Biochemist: What is the target, and where does the binder sit?

Structural biologist: It is a PRC-barrel domain-containing protein from Methanosarcinales, possibly just one domain of it. The site combines a strand available for backbone pairing, neighbouring loops and a hydrophobic patch. All structures and outcomes here are predicted, not measured.

Biochemist: The target sequence is: MAKVFAKNLSNKQVMATDGTELGVLNNIVMDGKTGELEDLIVKPDIGLDTSKYQKDGQYIIVPFESVSAIKDYIVVDKTMAKGLPFDRD

The starting minibinder, of 69 residues, is: MKEFYGVIKVDENGNPYLVIEGPDGKYELPSSDFRIRIPKEERAEFIRLLKKRFNVPDDVELDFDFVDN

Each round mutates the running best binder, initially this one. Does L18P/R37D affect binding?

Structural biologist: It seems to: predicted binding weakens sharply. Binder Leu18 originally rests against target Met30, while binder Arg37 forms backbone hydrogen bonds with Met30 and Gly32 and a salt bridge with Glu38. The variant has no reliable placement. Proline could disrupt the second strand and aspartate could repel target Glu38, but their effects aren't separated.

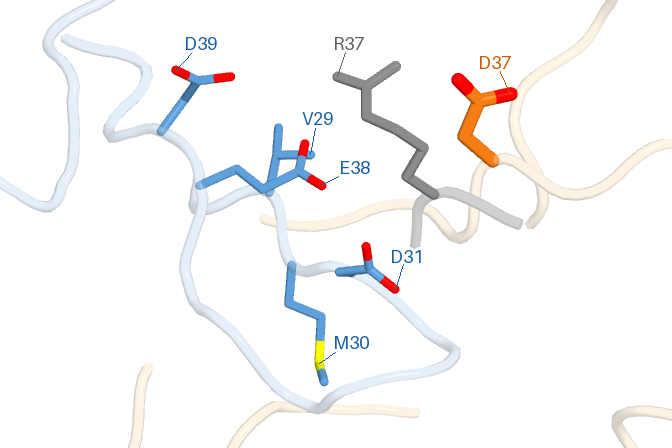
R37D overlaid on the earlier pose near target Met30, Glu38 and Asp39, with the old side chain gray, the new orange and target residues blue. In every panel, a dashed line is a polar contact in that particular model; the text goes by what most predictions agree on, which may be fewer bonds.

Biochemist: Is L29D/R37H enhancing, neutral or detrimental for affinity?

Structural biologist: Strongly detrimental in the prediction, with no dependable binding mode. Binder Leu29, on the third strand, normally nestles against target Leu9 and Ile28, where burying a charge would probably be costly. Histidine is also unlikely to preserve the salt bridge to target Glu38.

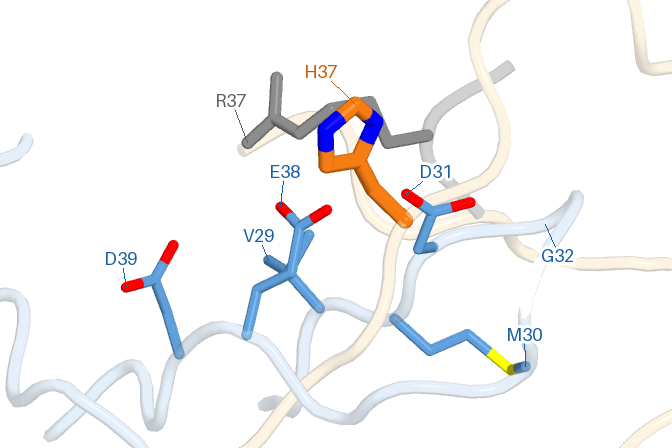
R37H overlaid on the earlier pose near target Met30, Gly32 and Glu38.

Biochemist: Does Y5W/I8E outperform the running best?

Structural biologist: No, predicted binding is on par. In the binder's first strand, either aromatic at position 5 only grazes target Gly35 and Leu37. Glu8 keeps isoleucine's contact with target Met30, perhaps through its methylene groups, and binder Ile38 gains contact with target Gly32.

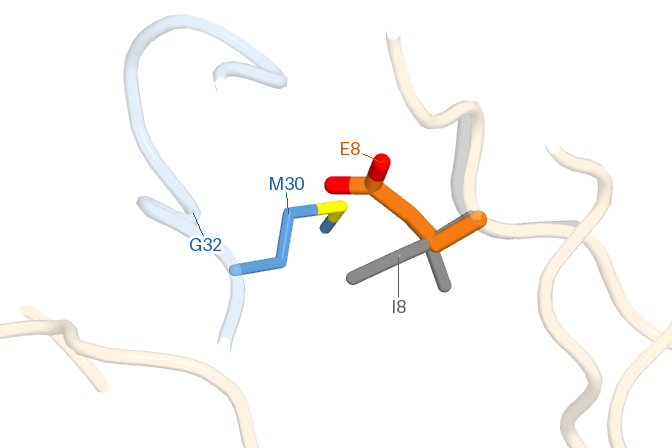
I8E beside target Met30 and Gly32.

Biochemist: For I8V/S32I, which way does binding move, if at all?

Structural biologist: No shift is predicted. The smaller valine still reaches target Met30. Binder loop residue 32 bonds to target Asn27 through its backbone, which isoleucine also supplies. Binder Lys26 adds a backbone bond to target Lys7 without evident benefit.

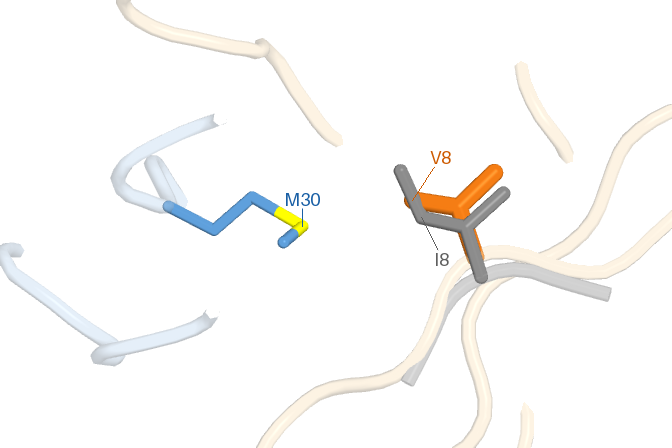
I8V beside target Met30.

Biochemist: Is K26Y/E42D tighter or looser than the running best?

Structural biologist: Neither; modelled affinity is similar. Binder Lys26, in the third strand, has no persistent partner, and tyrosine merely brushes target Ala6 and Lys7. In the binder's helix, Asp42 is shorter than glutamate but retains the salt bridge to target Lys33.

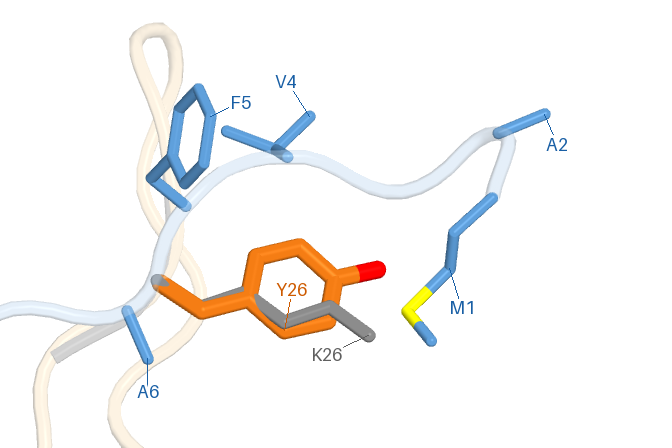
K26Y near target Met1, Phe5 and Ala6.

Biochemist: Is F4V/I36D favourable or unfavourable?

Structural biologist: Very unfavourable for predicted binding, leaving the pose uncertain. Binder Phe4 reaches from a loop to target Phe64, Val67 and Ile70, a patch valine may be too small to cover. Binder Ile36 lightly touches target Met30 and Gly32, and aspartate there might destabilize the fourth strand. Either mutation could be responsible.

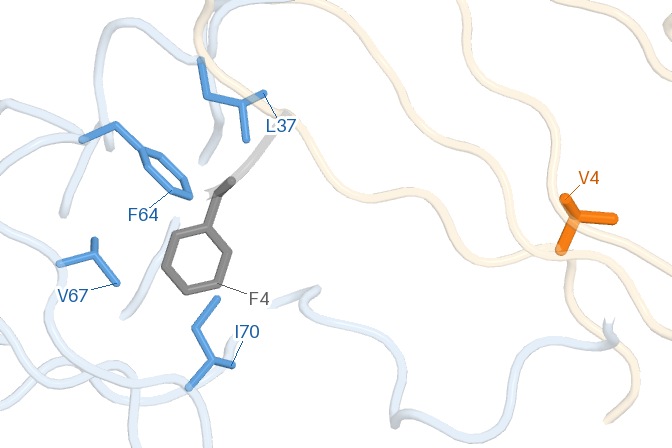
F4V overlaid on the earlier pose near target Phe64, Val67 and Ile70.

Biochemist: Tell me whether R35Q/E42D affects binding.

Structural biologist: It doesn't appear to in the model. Binder Gln35, on the fourth strand, loses arginine's salt bridge to target Asp56 but keeps its packing and its backbone bonds to Asn27, Ile28 and Met30. Binder Asp42 still pairs with target Lys33, while binder Ser32 loses its bond to Asn27. The Asp56 bridge looks dispensable.

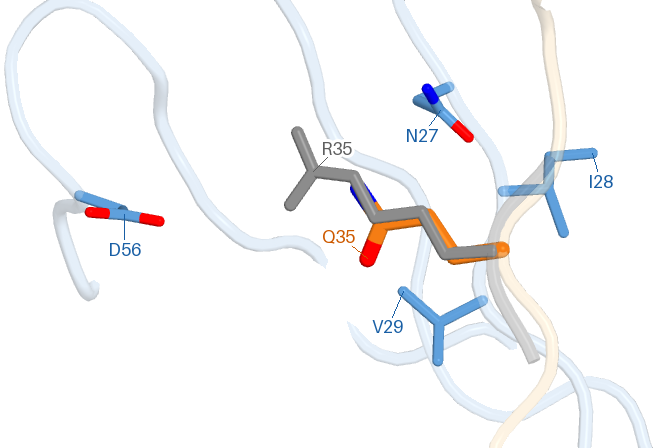
R35Q near target Asn27, Val29 and Asp56.

Biochemist: How would you classify the effect of I8V/R35H?

Structural biologist: Neutral for computed affinity. Binder His35 gives up arginine's packing and salt bridge, adds a hydrogen bond to target Asn27 and preserves the backbone pairing. Binder Val8 still touches target Met30, although binder Leu18 no longer does.

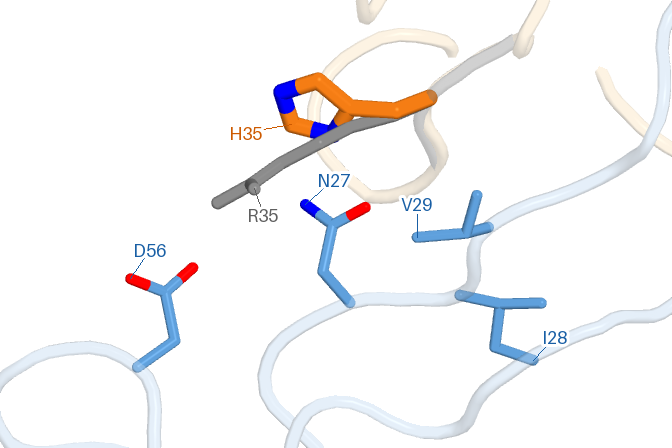
R35H near target Asn27, Ile28 and Asp56.

Biochemist: Is it correct that D33G/R35K outperforms the running best?

Structural biologist: Yes, it is predicted to bind better and becomes the running best. Binder Gly33, in a loop, loses aspartate's hydrogen bond to target Ser10 but keeps the backbone bond to Ile28. Binder Lys35 retains the strand pairing while losing contact with target Val29 and Asp56, and binder Lys26 gains a backbone bond to target Lys7. These contacts don't clearly explain the gain, and neither mutation can be credited alone.

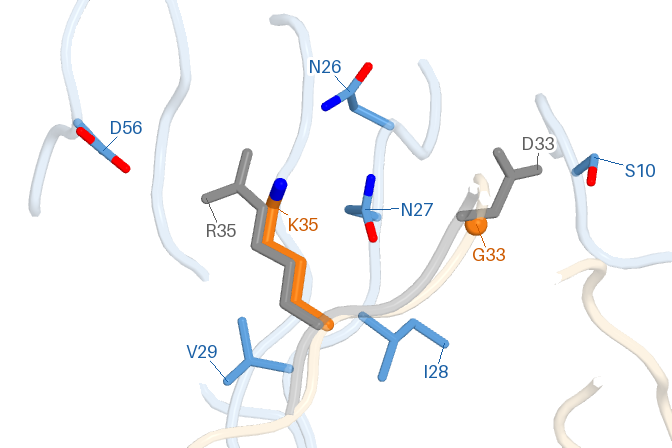
D33G/R35K near target Ser10, Asn27, Ile28 and Asp56.

Biochemist: For Y27W/G33L, what is the direction of any change?

Structural biologist: Predicted binding stays level. On the binder's third strand, Trp27 still lies against target Lys7, Leu9 and Ile70, but lacks tyrosine's hydrogen bond to the Ile70 backbone. Binder Leu33 keeps its backbone bond and adds packing against target Ser10, while binder Glu28 meets target Lys3. Gains and losses may cancel.

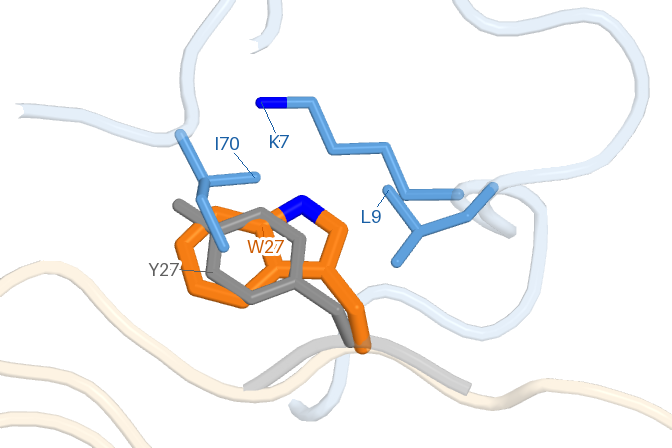
Y27W beside target Lys7, Leu9 and Ile70.

Biochemist: Does I20P/K35Y bind more tightly or more loosely?

Structural biologist: Much more loosely, by prediction, with no trustworthy pose. Binder Ile20 ordinarily contacts target Leu37, and binder Lys35 lies along target Asn27. Proline lacks an amide hydrogen and may break the second strand. Position 35 has accepted several side chains, which points toward proline, though tyrosine could contribute.

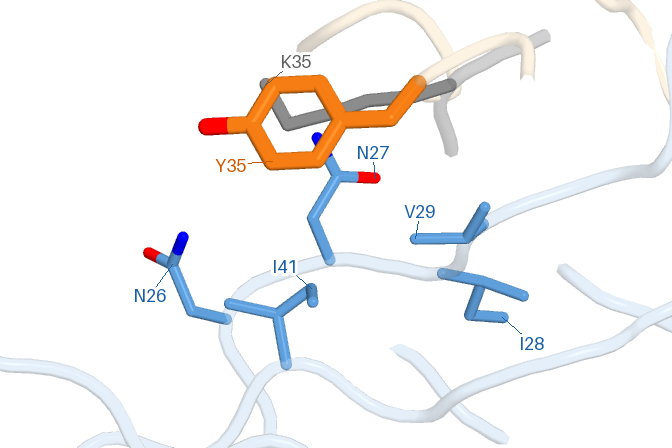
K35Y near target Asn27, Val29 and Ile41.

Biochemist: State whether K26T/F34K is favourable or unfavourable.

Structural biologist: Highly unfavourable in the model, which cannot settle on a placement. Beforehand, binder Lys26 and Phe34 bond through their backbones to target Lys7 and Asn27, respectively. Those bonds alone don't explain the loss. Replacing an aromatic ring with a charge might disturb hydrophobic packing around the fourth strand, but that mutation isn't isolated.

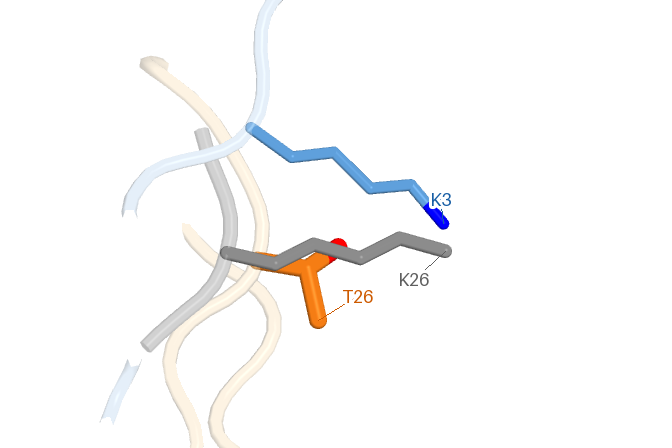
K26T near target Lys3.

Biochemist: Does K26E/I36V affect binding?

Structural biologist: It seems to: predicted binding improves, and both mutations carry forward. Binder Glu26 only skims target Lys7, without the earlier backbone bond. Binder Val36, like isoleucine, lightly touches target Met30 and Gly32, and binder Lys35 gains packing against target Ile41. Glutamate may suit the target's lysine-bearing N-terminal segment, and valine suits strands, but the contacts leave the cause unclear.

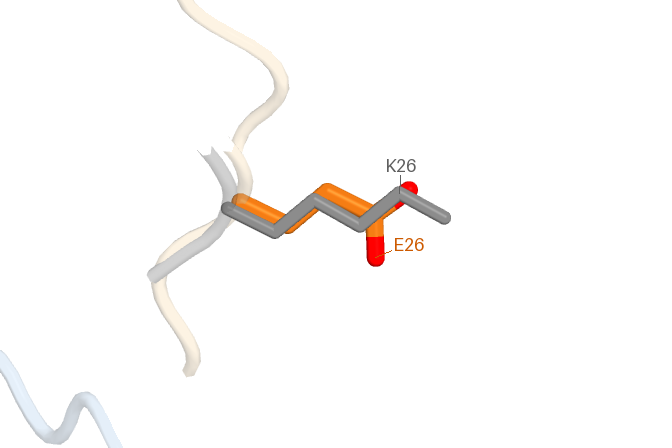
K26E, with no target residue close enough to be drawn.

Biochemist: Is K9E/E28Y enhancing, neutral or detrimental?

Structural biologist: Enhancing for predicted affinity, so this becomes the running best. Binder Tyr28 keeps the third strand's backbone bonds to target Lys7 and Leu9, adds packing against Ala6, Lys7 and Asn8, and hydrogen-bonds to Asn8. Binder Glu9, on the first strand, brushes target Lys3, where lysine had no lasting contact. Binder Arg37 loses contacts with target Val29 and Asp39. Tyrosine's broad ring plausibly helps, though Glu9 may too.

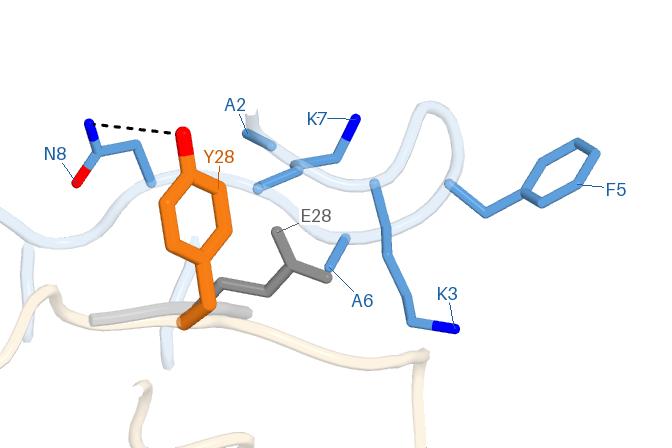
E28Y beside target Ala6, Lys7 and Asn8.

Biochemist: Would you say F4Y/G33D outperforms the running best?

Structural biologist: No, computed binding is comparable. Binder Tyr4 keeps phenylalanine's hydrophobic contacts and adds a hydrogen bond to the target's Ile70 backbone. Binder Asp33 regains its bond to target Ser10, which binder Leu29 stops touching, and binder Asp24 forms a salt bridge with target Lys71. The new polar contacts may only repay the cost of shedding water.

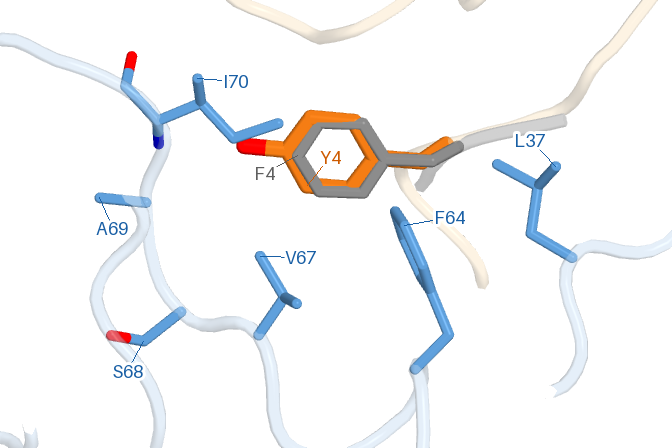
F4Y beside target Phe64, Val67 and Ile70.

Biochemist: Which way, if any, does I38M/K52R move binding?

Structural biologist: Neither way, in the prediction. Binder Met38 reaches from a loop to target Gly32, where isoleucine had no stable contact, but this apparently adds little. Position 52, in the binder's helix, makes no consistent target contact with either side chain.

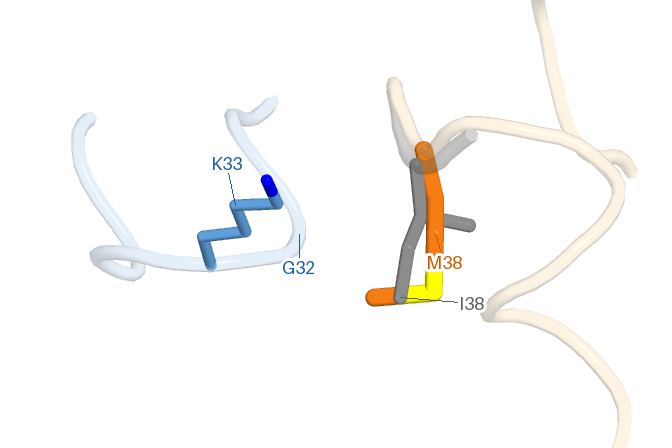
I38M near target Gly32 and Lys33.

Biochemist: Relative to the running best, is I20F/Y28S tighter or looser?

Structural biologist: Looser, as modelled. Binder Phe20 extends beyond target Leu37 to Leu9, Phe64 and Ile70, while binder Ser28 keeps only the backbone bonds. The binder's N-terminus gains contacts with target Glu65 and Leu37, but its Glu3 approaches the like-charged target Glu36. Binder Phe4 loses target Ile70, and binder Leu18 and Phe34 lose target Met30. Removing tyrosine, crowding by phenylalanine, or both could explain the decline.

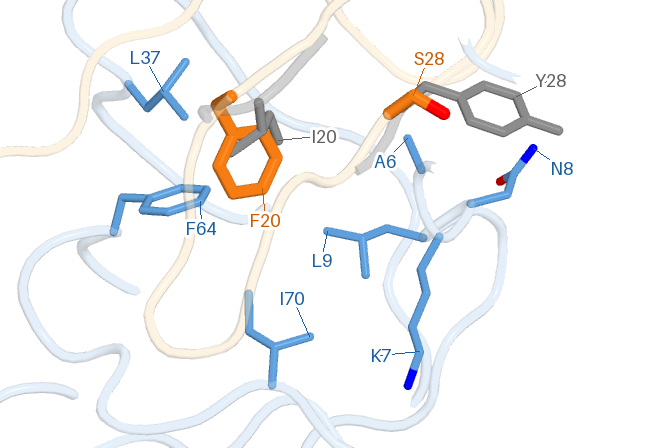
I20F/Y28S near target Lys7, Asn8, Leu9, Leu37, Phe64 and Ile70.

Biochemist: Which design is best overall?

Structural biologist: The one carrying K9E/K26E/E28Y/D33G/R35K/I36V. It is predicted to bind far better than the start, with a confidently modelled interface.

Its sequence is: MKEFYGVIEVDENGNPYLVIEGPDGEYYLPSSGFKVRIPKEERAEFIRLLKKRFNVPDDVELDFDFVDN

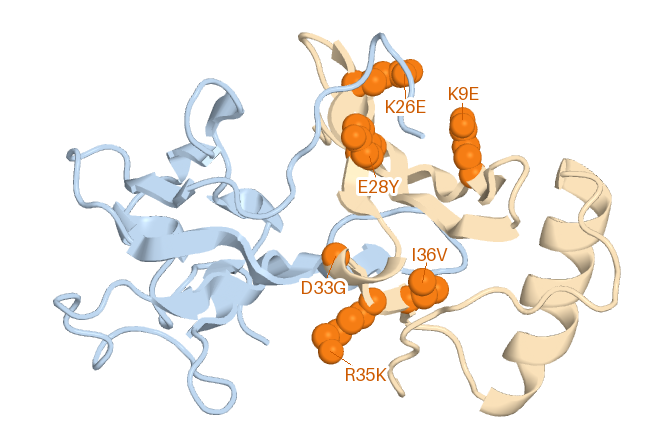
The final complex, with the target pale blue, the binder pale orange and side chains that differ from the start as orange spheres.

Biochemist: What does this target want from a binder?

Structural biologist: The predictions favour two stretches of backbone pairing: binder residues 26 to 28 along target Lys7 and Leu9, and binder residues 32 to 37 along target Asn27 to Gly32.

Around these, they favour hydrophobic cover. That means aromatics at binder positions 4 and 27 around target Ile70, binder Leu29 against target Leu9 and Ile28, binder Ile20 against target Leu37, and nonpolar binder residues 18, 34 and 36 around target Met30. Complementary charges border this surface, with binder Lys2, Arg37 and an acid at 42 facing target Glu36, Glu38 and Lys33, respectively.

In the binder, Tyr28 and the glutamates at 9 and 26 accompany predicted gains, as do Gly33, Lys35 and Val36, always within paired mutations. Positions 8, 33 and 35 accept varied side chains. With the same caution about pairs, the predictions argue against proline in the second strand, charges at 29, 34 or 36, replacing Arg37, and small side chains at 4 or 28.